The starting design was a 124-residue nanobody directed at a HicB-like antitoxin domain-containing protein. All structures here were modeled, so every effect on binding is a prediction rather than a measurement.

Target sequence: MKYLIIIEKAVKNYSTYSPDLPGCVATGKTRETAEKNMKKAIEMHIRGLRRDHQPLPEPRSGAEYVRVG

Starting nanobody, numbered sequentially rather than by an antibody scheme: QVQLVESGGGLVQAGGSLRLSCAASGFISSLDLVAWFRRAPGKEREFVAAILLSRGRTFYTDSVKGRFTISRDHAKNTVSLQMNSLRPEDTAVYYCAAVDDDDGILSVYGADYWGQGTRVTVSA

In silico complex, binder last:
């Protein structure tokens, strides 16, 4: 199962979130650390939902770059 | 060391409003993400709202969109949750949570720092 994540560069770190998982957010000093932490956040969230017998949110978001000018 | 203290909870009639605040005792500037979670009686803790302090990006669970607003008060170094159009279903203990800016993980099942909670009761 895959969820889209968005990685944003901030002043001194990176933050990441998922449009389909609004309660999962992570940060890191590098892009790689932020992504690793986001995977951990999502896995923790999914594990908790399964333990609580809750449905998993459906991944429905996509992202695309569009060439302009 | 960061300690989070929530305030602003109380009893309010349905349709009313409350404003919750989360204050940090320490360097709030080292925090990048502050969130509100809630736990209703007999239910699991759930995500309510979050704000990324570096860019001001906000997130809301669907049931509170359009009614709740999370914001930062730069002058007071606090994060607030303005709760409007309250419903009995919003009755819960509300918890502030935060993560550091360089290695933080936030989910309903974990965060670096948690407050002790403030109780909100919405009467019919």
């Amino acid at each position: 199962m895959k969820y889209l994540i968005i990685i944003e560069k901030a002043v001194k770190n990176y933050s990441t979130y998922s449009p389909d998982l609004p309660g999962c957010v992570a940060t890191g000093k590098t892009r790689e650390t932020a992504e690793k932490n986001m995977k951990k956040a999502i896995e923790m969230h999914i594990r908790g939902l399964r333990r609580d017998h809750q449905p998993l949110p459906e991944p429905r978001s996509g992202a695309e770059y569009v060439r302009v000018g | 060391q960061v300690q989070l203290v929530e305030s602003g909870g109380g009893l309010v009639q349905a349709g009313g409003s409350l404003r919750l605040s989360c204050a940090a005792s320490g360097f709030i500037s080292s925090l990048d993400l502050v969130a509100w979670f809630r736990r209703a009686p007999g239910k699991e803790r759930e995500f309510v709202a979050a704000i990324l302090l570096s860019r001001g990006r906000t997130f809301y669970t669907d049931s509170v969109k359009g009614r709740f607003t999370i914001s930062r008060d730069h002058a007071k170094n606090t994060v607030s949750l303005q709760m409007n159009s309250l419903r009995p279903e919003d009755t819960a203990v509300y918890y502030c949570a935060a993560v550091d800016d360089d290695d933080g993980i936030l989910s309903v099942y974990g965060a670096d720092y948690w407050g002790q909670g403030t109780r909100v009761t919405v009467s019919a």

The nanobody's CDR3 lay along a target strand, with G104 and L106 making backbone hydrogen bonds to target T27 and V25. Its I105 rested against the helical target residues N37, K40 and A41, and its Y109 against target M44, H45 and G48. In CDR2, R57 formed a salt bridge with target E8, while L52 and F59 covered target S15, V25 and Y17. This design was the first reference, meaning the best design so far, on which each variant was built and against which it was judged.

## Variant 1: R57K and Y109F

R57K with Y109F was expected to leave affinity about unchanged. Lysine still lay against target Y17 but lost the hydrogen bond to it and the salt bridge to target E8. Phenylalanine gave up tyrosine's hydrogen bonds yet stayed on the target helix, suggesting that the ring mattered more than its hydroxyl.

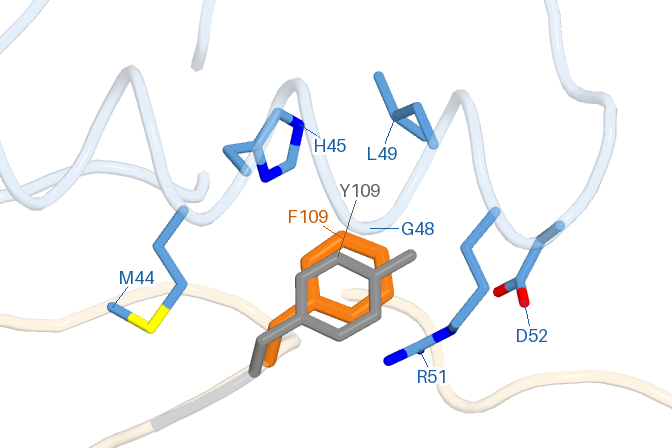
Y109F near target M44, H45, G48 and L49, with the old side chain in gray, the new one in orange and target residues in blue. These views use one predicted model apiece and draw its polar contacts as dashes; the text follows the consensus of the predictions, so the two can differ.

## Variant 2: L52Y and D103Y

The predicted effect of L52Y and D103Y was neutral. Binder Y52 exchanged leucine's contact with target V25 for a hydrogen bond to the backbone of target T16, perhaps an even trade. Position 103 only grazed the target with either side chain.

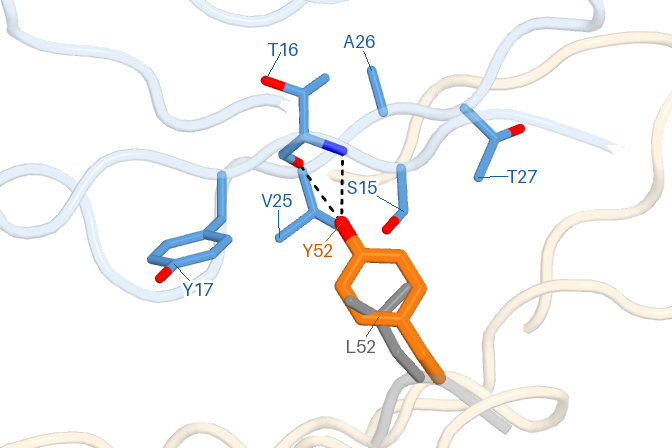
L52Y beside target S15, T16 and V25.

## Variant 3: L33D and Y109R

Combining L33D and Y109R made little difference to predicted affinity. Binder position 33 lost its hold on target V25, and R109 left tyrosine's site to lie against target R51, despite their like charges. New hydrogen bonds elsewhere, including one from binder S54 to target E8, may have compensated. The starting design remained the reference.

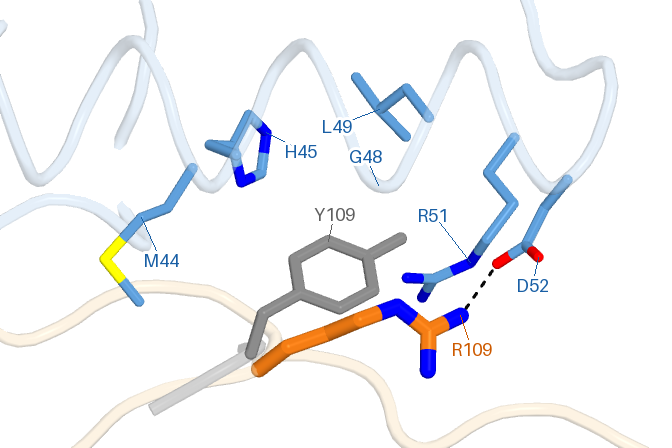
Y109R with target M44, H45, G48 and R51.

## Variant 4: L31I and S107T

L31I with S107T was expected to enhance affinity greatly, and this variant became the reference. Position 31 had no stable target contact before or after. Serine 107 had only brushed the target, whereas threonine settled against target A41 and M44, and neighboring binder V108 gained packing on target G23 and H45. Threonine's extra methyl group plausibly filled a small nonpolar space, although neither substitution was tested alone.

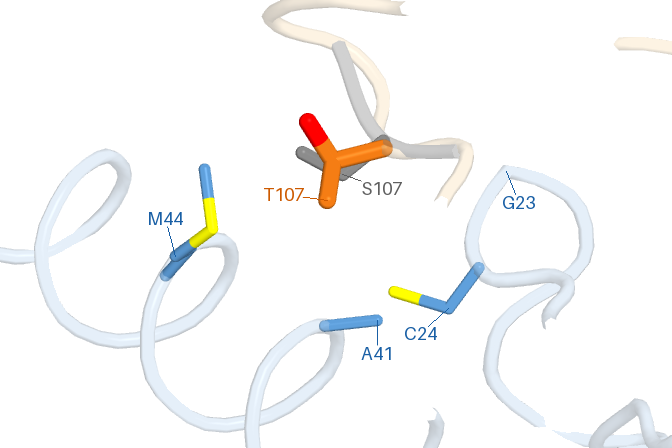
S107T among target G23, C24, A41 and M44.

## Variant 5: L52D and Y109S

For L52D and Y109S, the predicted effect was strongly negative. The new aspartate hydrogen-bonded to target S15 but no longer covered target V25, and serine did not reach target G48 as tyrosine had. Both substitutions removed nonpolar surface from the interface, a likely source of the penalty.

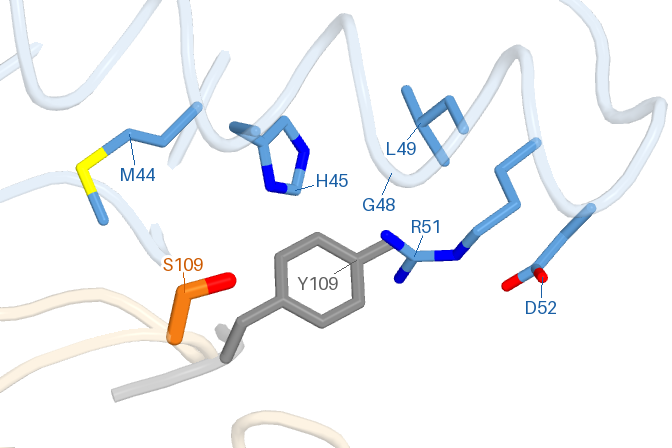
Y109S opposite target M44, H45 and G48.

## Variant 6: R57I and D101S

Predicted affinity fell with R57I and D101S. Isoleucine still touched target Y17 but could neither hydrogen-bond to it nor pair with target E8. Binder S101 preserved the backbone hydrogen bonds to target N13 and T27. Since lysine had been tolerated at 57 without a salt bridge, positive charge near target E8 may have mattered more than the bridge itself.

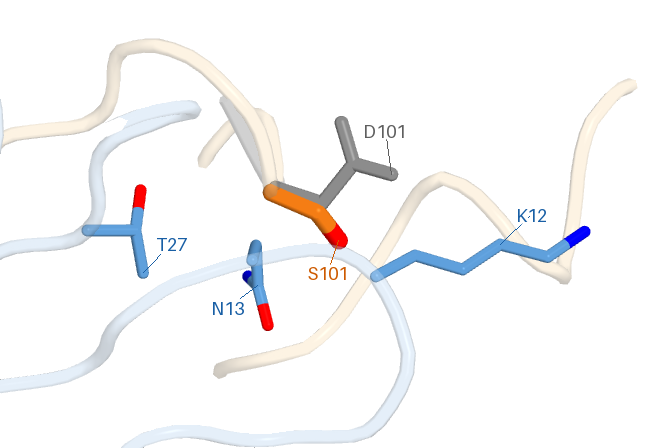
D101S next to target K12, N13 and T27.

## Variant 7: V108H and Y109W

No appreciable change in affinity was expected from V108H and Y109W. Histidine retained the backbone hydrogen bond to target G23 and contact with target H45, but lost the packing on G23. Tryptophan spanned target H45 and G48, again suggesting that this helical surface accepted different large side chains.

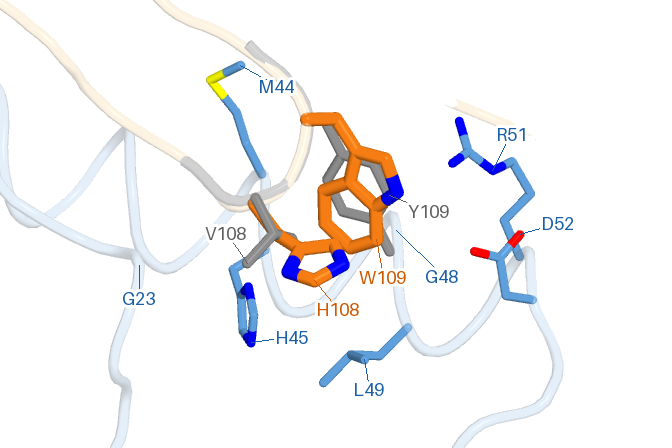
Y109W and V108H with target G23, H45 and G48.

## Variant 8: D32Y and I105Y

D32Y and I105Y were expected to reduce affinity sharply. Binder Y32 replaced a hydrogen bond to target N13 with packing. Y105 kept isoleucine's partners and added target A26 and M44, but binder T107 lost target A41 and binder F59 lost target V25. The larger rings may have disturbed the surrounding fit, so touching more residues was no guarantee of improvement.

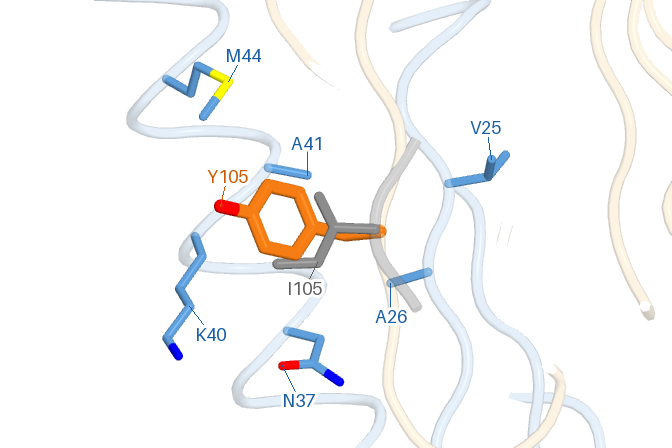
I105Y against target A26, N37, K40, A41 and M44.

## Variant 9: I105V and Y109A

I105V together with Y109A had a negative predicted effect. Valine, one carbon smaller than isoleucine, held target N37 and A41 but lost K40, while alanine fell short of target G48. Trimming both side chains probably left too little of the helix covered.

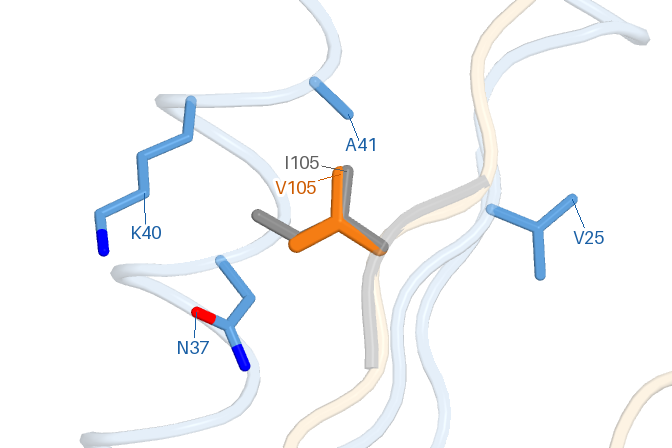
I105V near target N37, K40 and A41.

## Variant 10: R57T and D101H

The pair R57T and D101H was expected to reduce affinity. Threonine scarcely reached target E8 and lost arginine's interactions with target Y17. Histidine kept the backbone bonds at 101 and added packing on target N13. As in variant 6, the contacts pointed toward the loss of arginine, without isolating it.

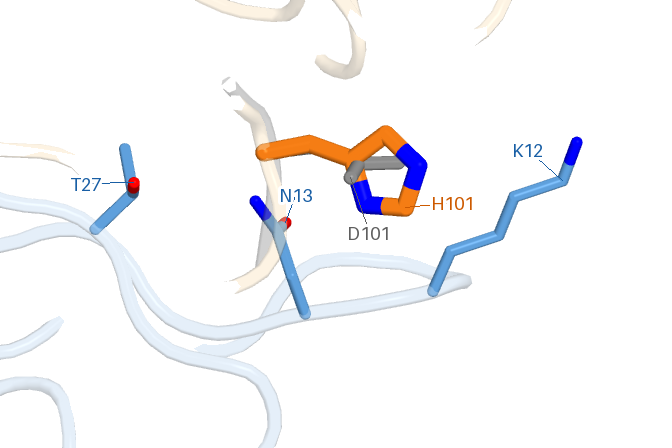
D101H beside target K12, N13 and T27.

## Variant 11: L33Y and G104N

With L33Y and G104N, the predicted effect was negative. Both positions kept their partners, target V25 and T27 respectively. However, binder D101 and D102 lost backbone hydrogen bonds to target T27 and K29, and binder F59 left target V25. Glycine permits backbone shapes that other residues adopt less easily, so replacing it may have strained CDR3.

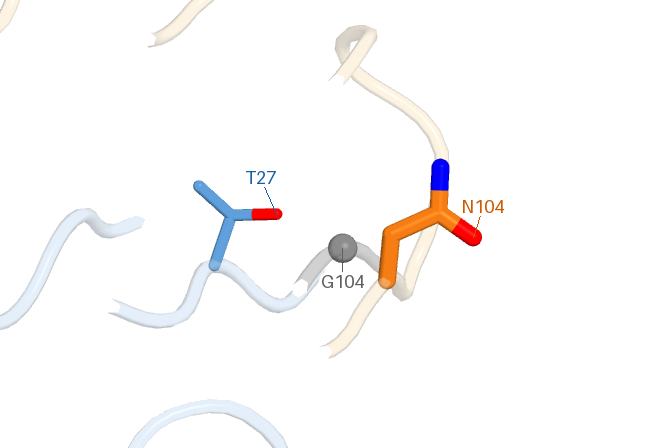
G104N alongside target T27.

## Variant 12: D101I and D102Y

D101I and D102Y were expected to enhance affinity, and both were carried into a new reference. The backbone hydrogen bonds at these positions survived. Isoleucine added packing on target K12 and N13, and tyrosine reached both while keeping target K29. Lysines might seem to call for acidic partners, but their long hydrocarbon stems also offer nonpolar surface, which these side chains apparently used.

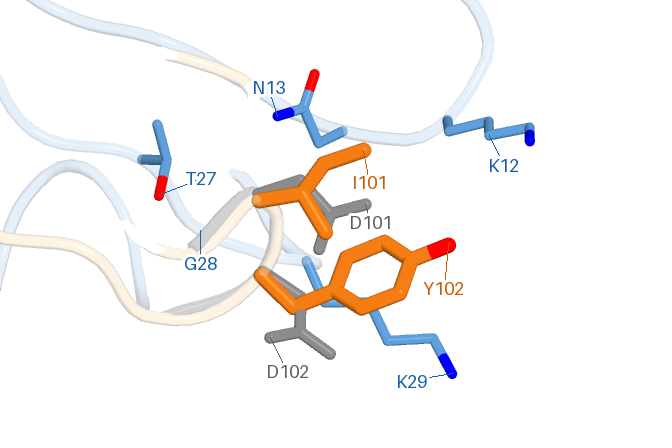
D102Y and D101I with target K12, N13, T27 and K29.

## Variant 13: Y102D and D103H

A large drop in affinity was predicted for Y102D with D103H. Restoring aspartate removed tyrosine's packing on target K12 and N13, and histidine lost the hydrogen bond that binder D103 had made to target N37. Farther along the loop, V108 detached from target G23 and H45, suggesting that the disturbance spread through CDR3.

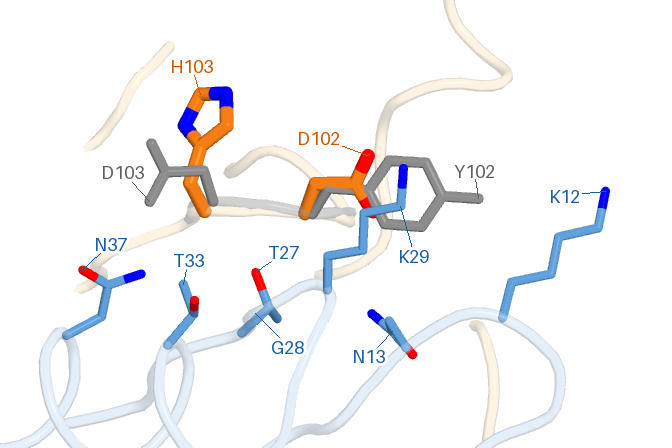
Y102D and D103H near target K12, N13, K29 and N37.

## Variant 14: D32E and I105R

The predicted effect of D32E and I105R was positive, making this variant the reference. Binder position 32 lost its hydrogen bond to target N13. Arginine covered isoleucine's site and extended to target M44, although its charge sat close to target K40. Binder T107 lost target A41 but gained packing and a hydrogen bond with target H45. These mixed changes did not clearly explain the gain.

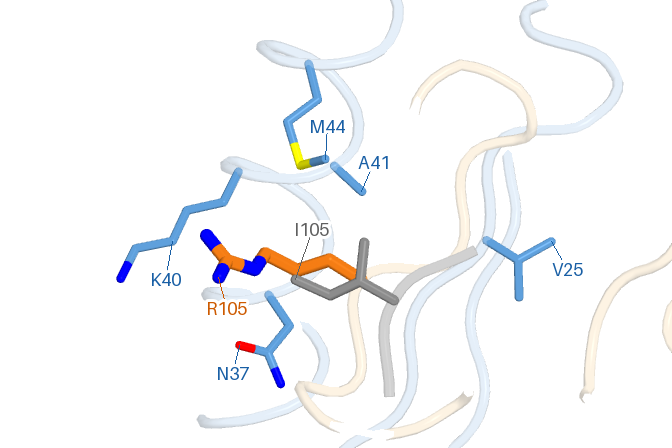
I105R against target N37, K40, A41 and M44.

## Variant 15: L106F and Y109E

L106F with Y109E was expected to reduce affinity severely. In the reference, L106 lay on target V25 and Y109 on target H45, G48 and L49. The variant could not be placed reliably on the target, so its contacts were unknown. Crowding at the strand and an acid near target D52 were possible causes.

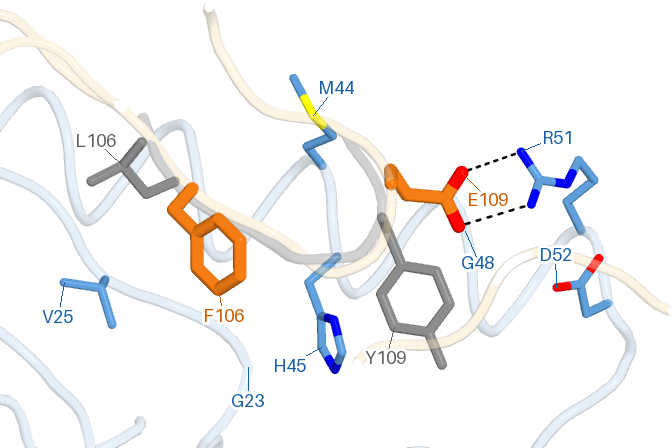
Y109E and L106F with target V25, H45, G48 and D52.

## Variant 16: G104L and V108N

G104L and V108N had a strongly negative predicted effect. The original residues had secured CDR3 through backbone hydrogen bonds to target T27 and G23. No dependable binding arrangement emerged for the variant, leaving it a conjecture that bulk at 104 or lost valine packing upset this pairing.

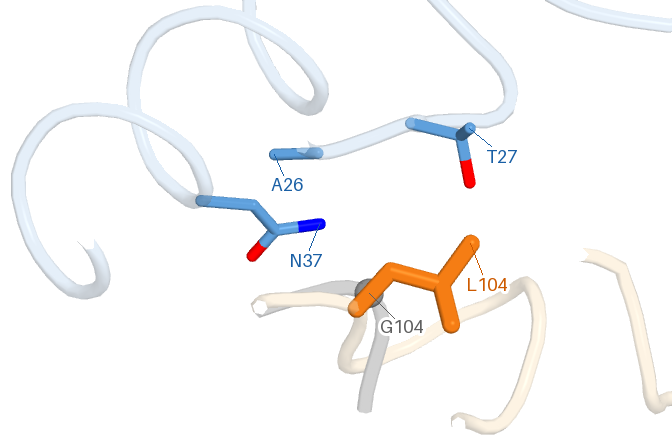
G104L beside target A26, T27 and N37.

## Variant 17: D100R and R105I

Affinity was expected to rise with D100R and R105I, and the reference took on both. The restored isoleucine touched the same target residues as arginine, including M44, without putting a positive charge beside target K40. Binder D103 also gained a backbone hydrogen bond to target N37. Relief of repulsion was plausible, but position 100 could have contributed indirectly, despite having no lasting target contact before or after.

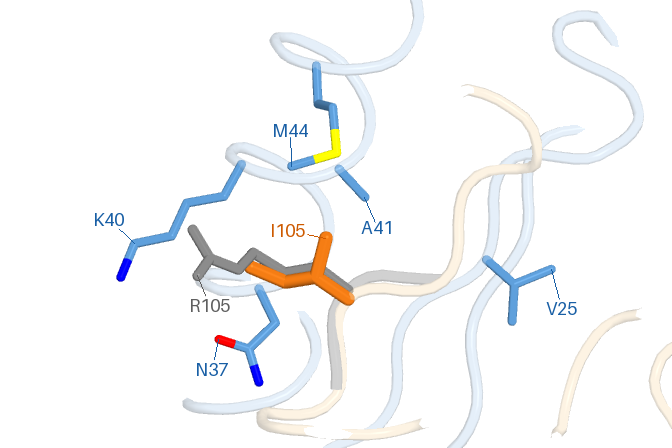
R105I among target N37, K40, A41 and M44.

## Variant 18: R55L and V108S

R55L and V108S were expected to reduce affinity. Leucine touched target E8 but could not replace the salt bridge that binder R55 had made with it. Serine kept the backbone bond to target G23 but traded packing there for a hydrogen bond to target H45. Binder framework residue R45 also lost its salt bridge to target D52, so weaker charge pairing may have contributed.

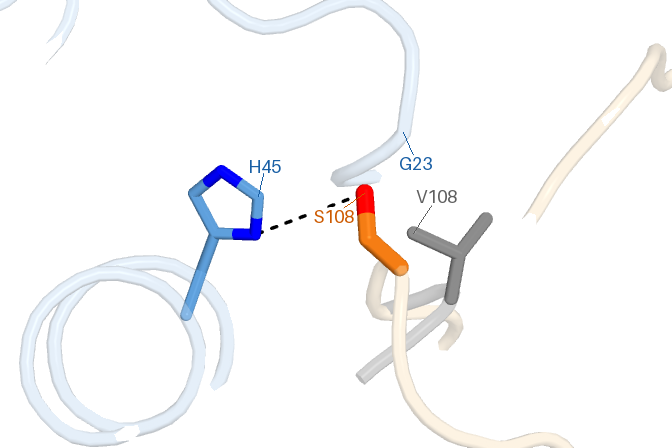
V108S near target G23 and H45.

## Variant 19: R55K and L106D

For R55K with L106D, the predicted effect was large and negative. Lysine preserved the salt bridge to target E8 and added a hydrogen bond to target S15. Aspartate kept leucine's backbone bond and contact with target V25, though binder F59 lost target Y17. The likelier problem was chemical: a carboxylate pressed against valine sheds water without gaining a polar partner.

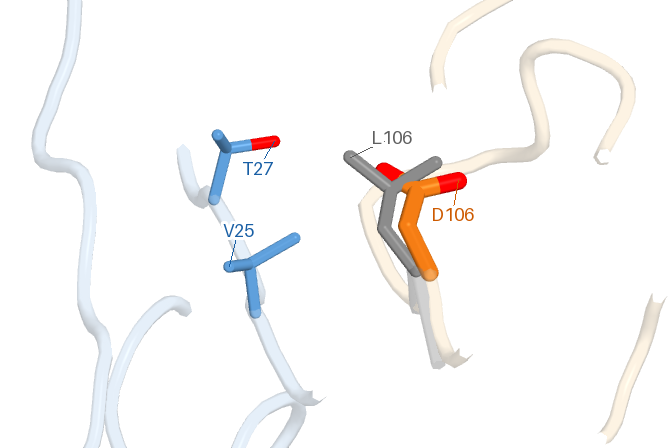
L106D next to target V25 and T27.

## The resulting design

Variant 17 was the best overall, with a confidently modeled interface and a large predicted improvement over the start. It carried L31I, D32E, D100R, D101I, D102Y and S107T.

Final sequence: QVQLVESGGGLVQAGGSLRLSCAASGFISSIELVAWFRRAPGKEREFVAAILLSRGRTFYTDSVKGRFTISRDHAKNTVSLQMNSLRPEDTAVYYCAAVRIYDGILTVYGADYWGQGTRVTVSA

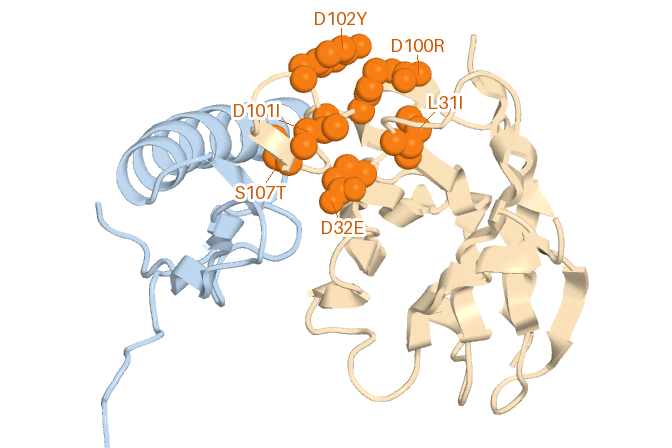
The whole final complex, with the target in pale blue, the binder in pale orange and side chains that differ from the start as orange spheres.

Because substitutions came in pairs, preferences at single positions remained inferences. The predictions favored a CDR3 whose backbone at 104, 106 and 108 paired with target T27, V25 and G23, using glycine, leucine and valine respectively. Against the target helix, they favored isoleucine at 105, threonine at 107 and a large side chain, such as tyrosine, at 109. Isoleucine and tyrosine at 101 and 102 did better together than two aspartates, although their contacts did not persist in the final model. Around this core, the favored design placed positive residues at 55 and 57 near target E8, and binder L52 and F59 over target V25.

The models argued against replacing binder G104, placing acids at binder positions 52, 106 or 109, shrinking 109, putting a bulky ring at 105, or removing either positive charge facing target E8.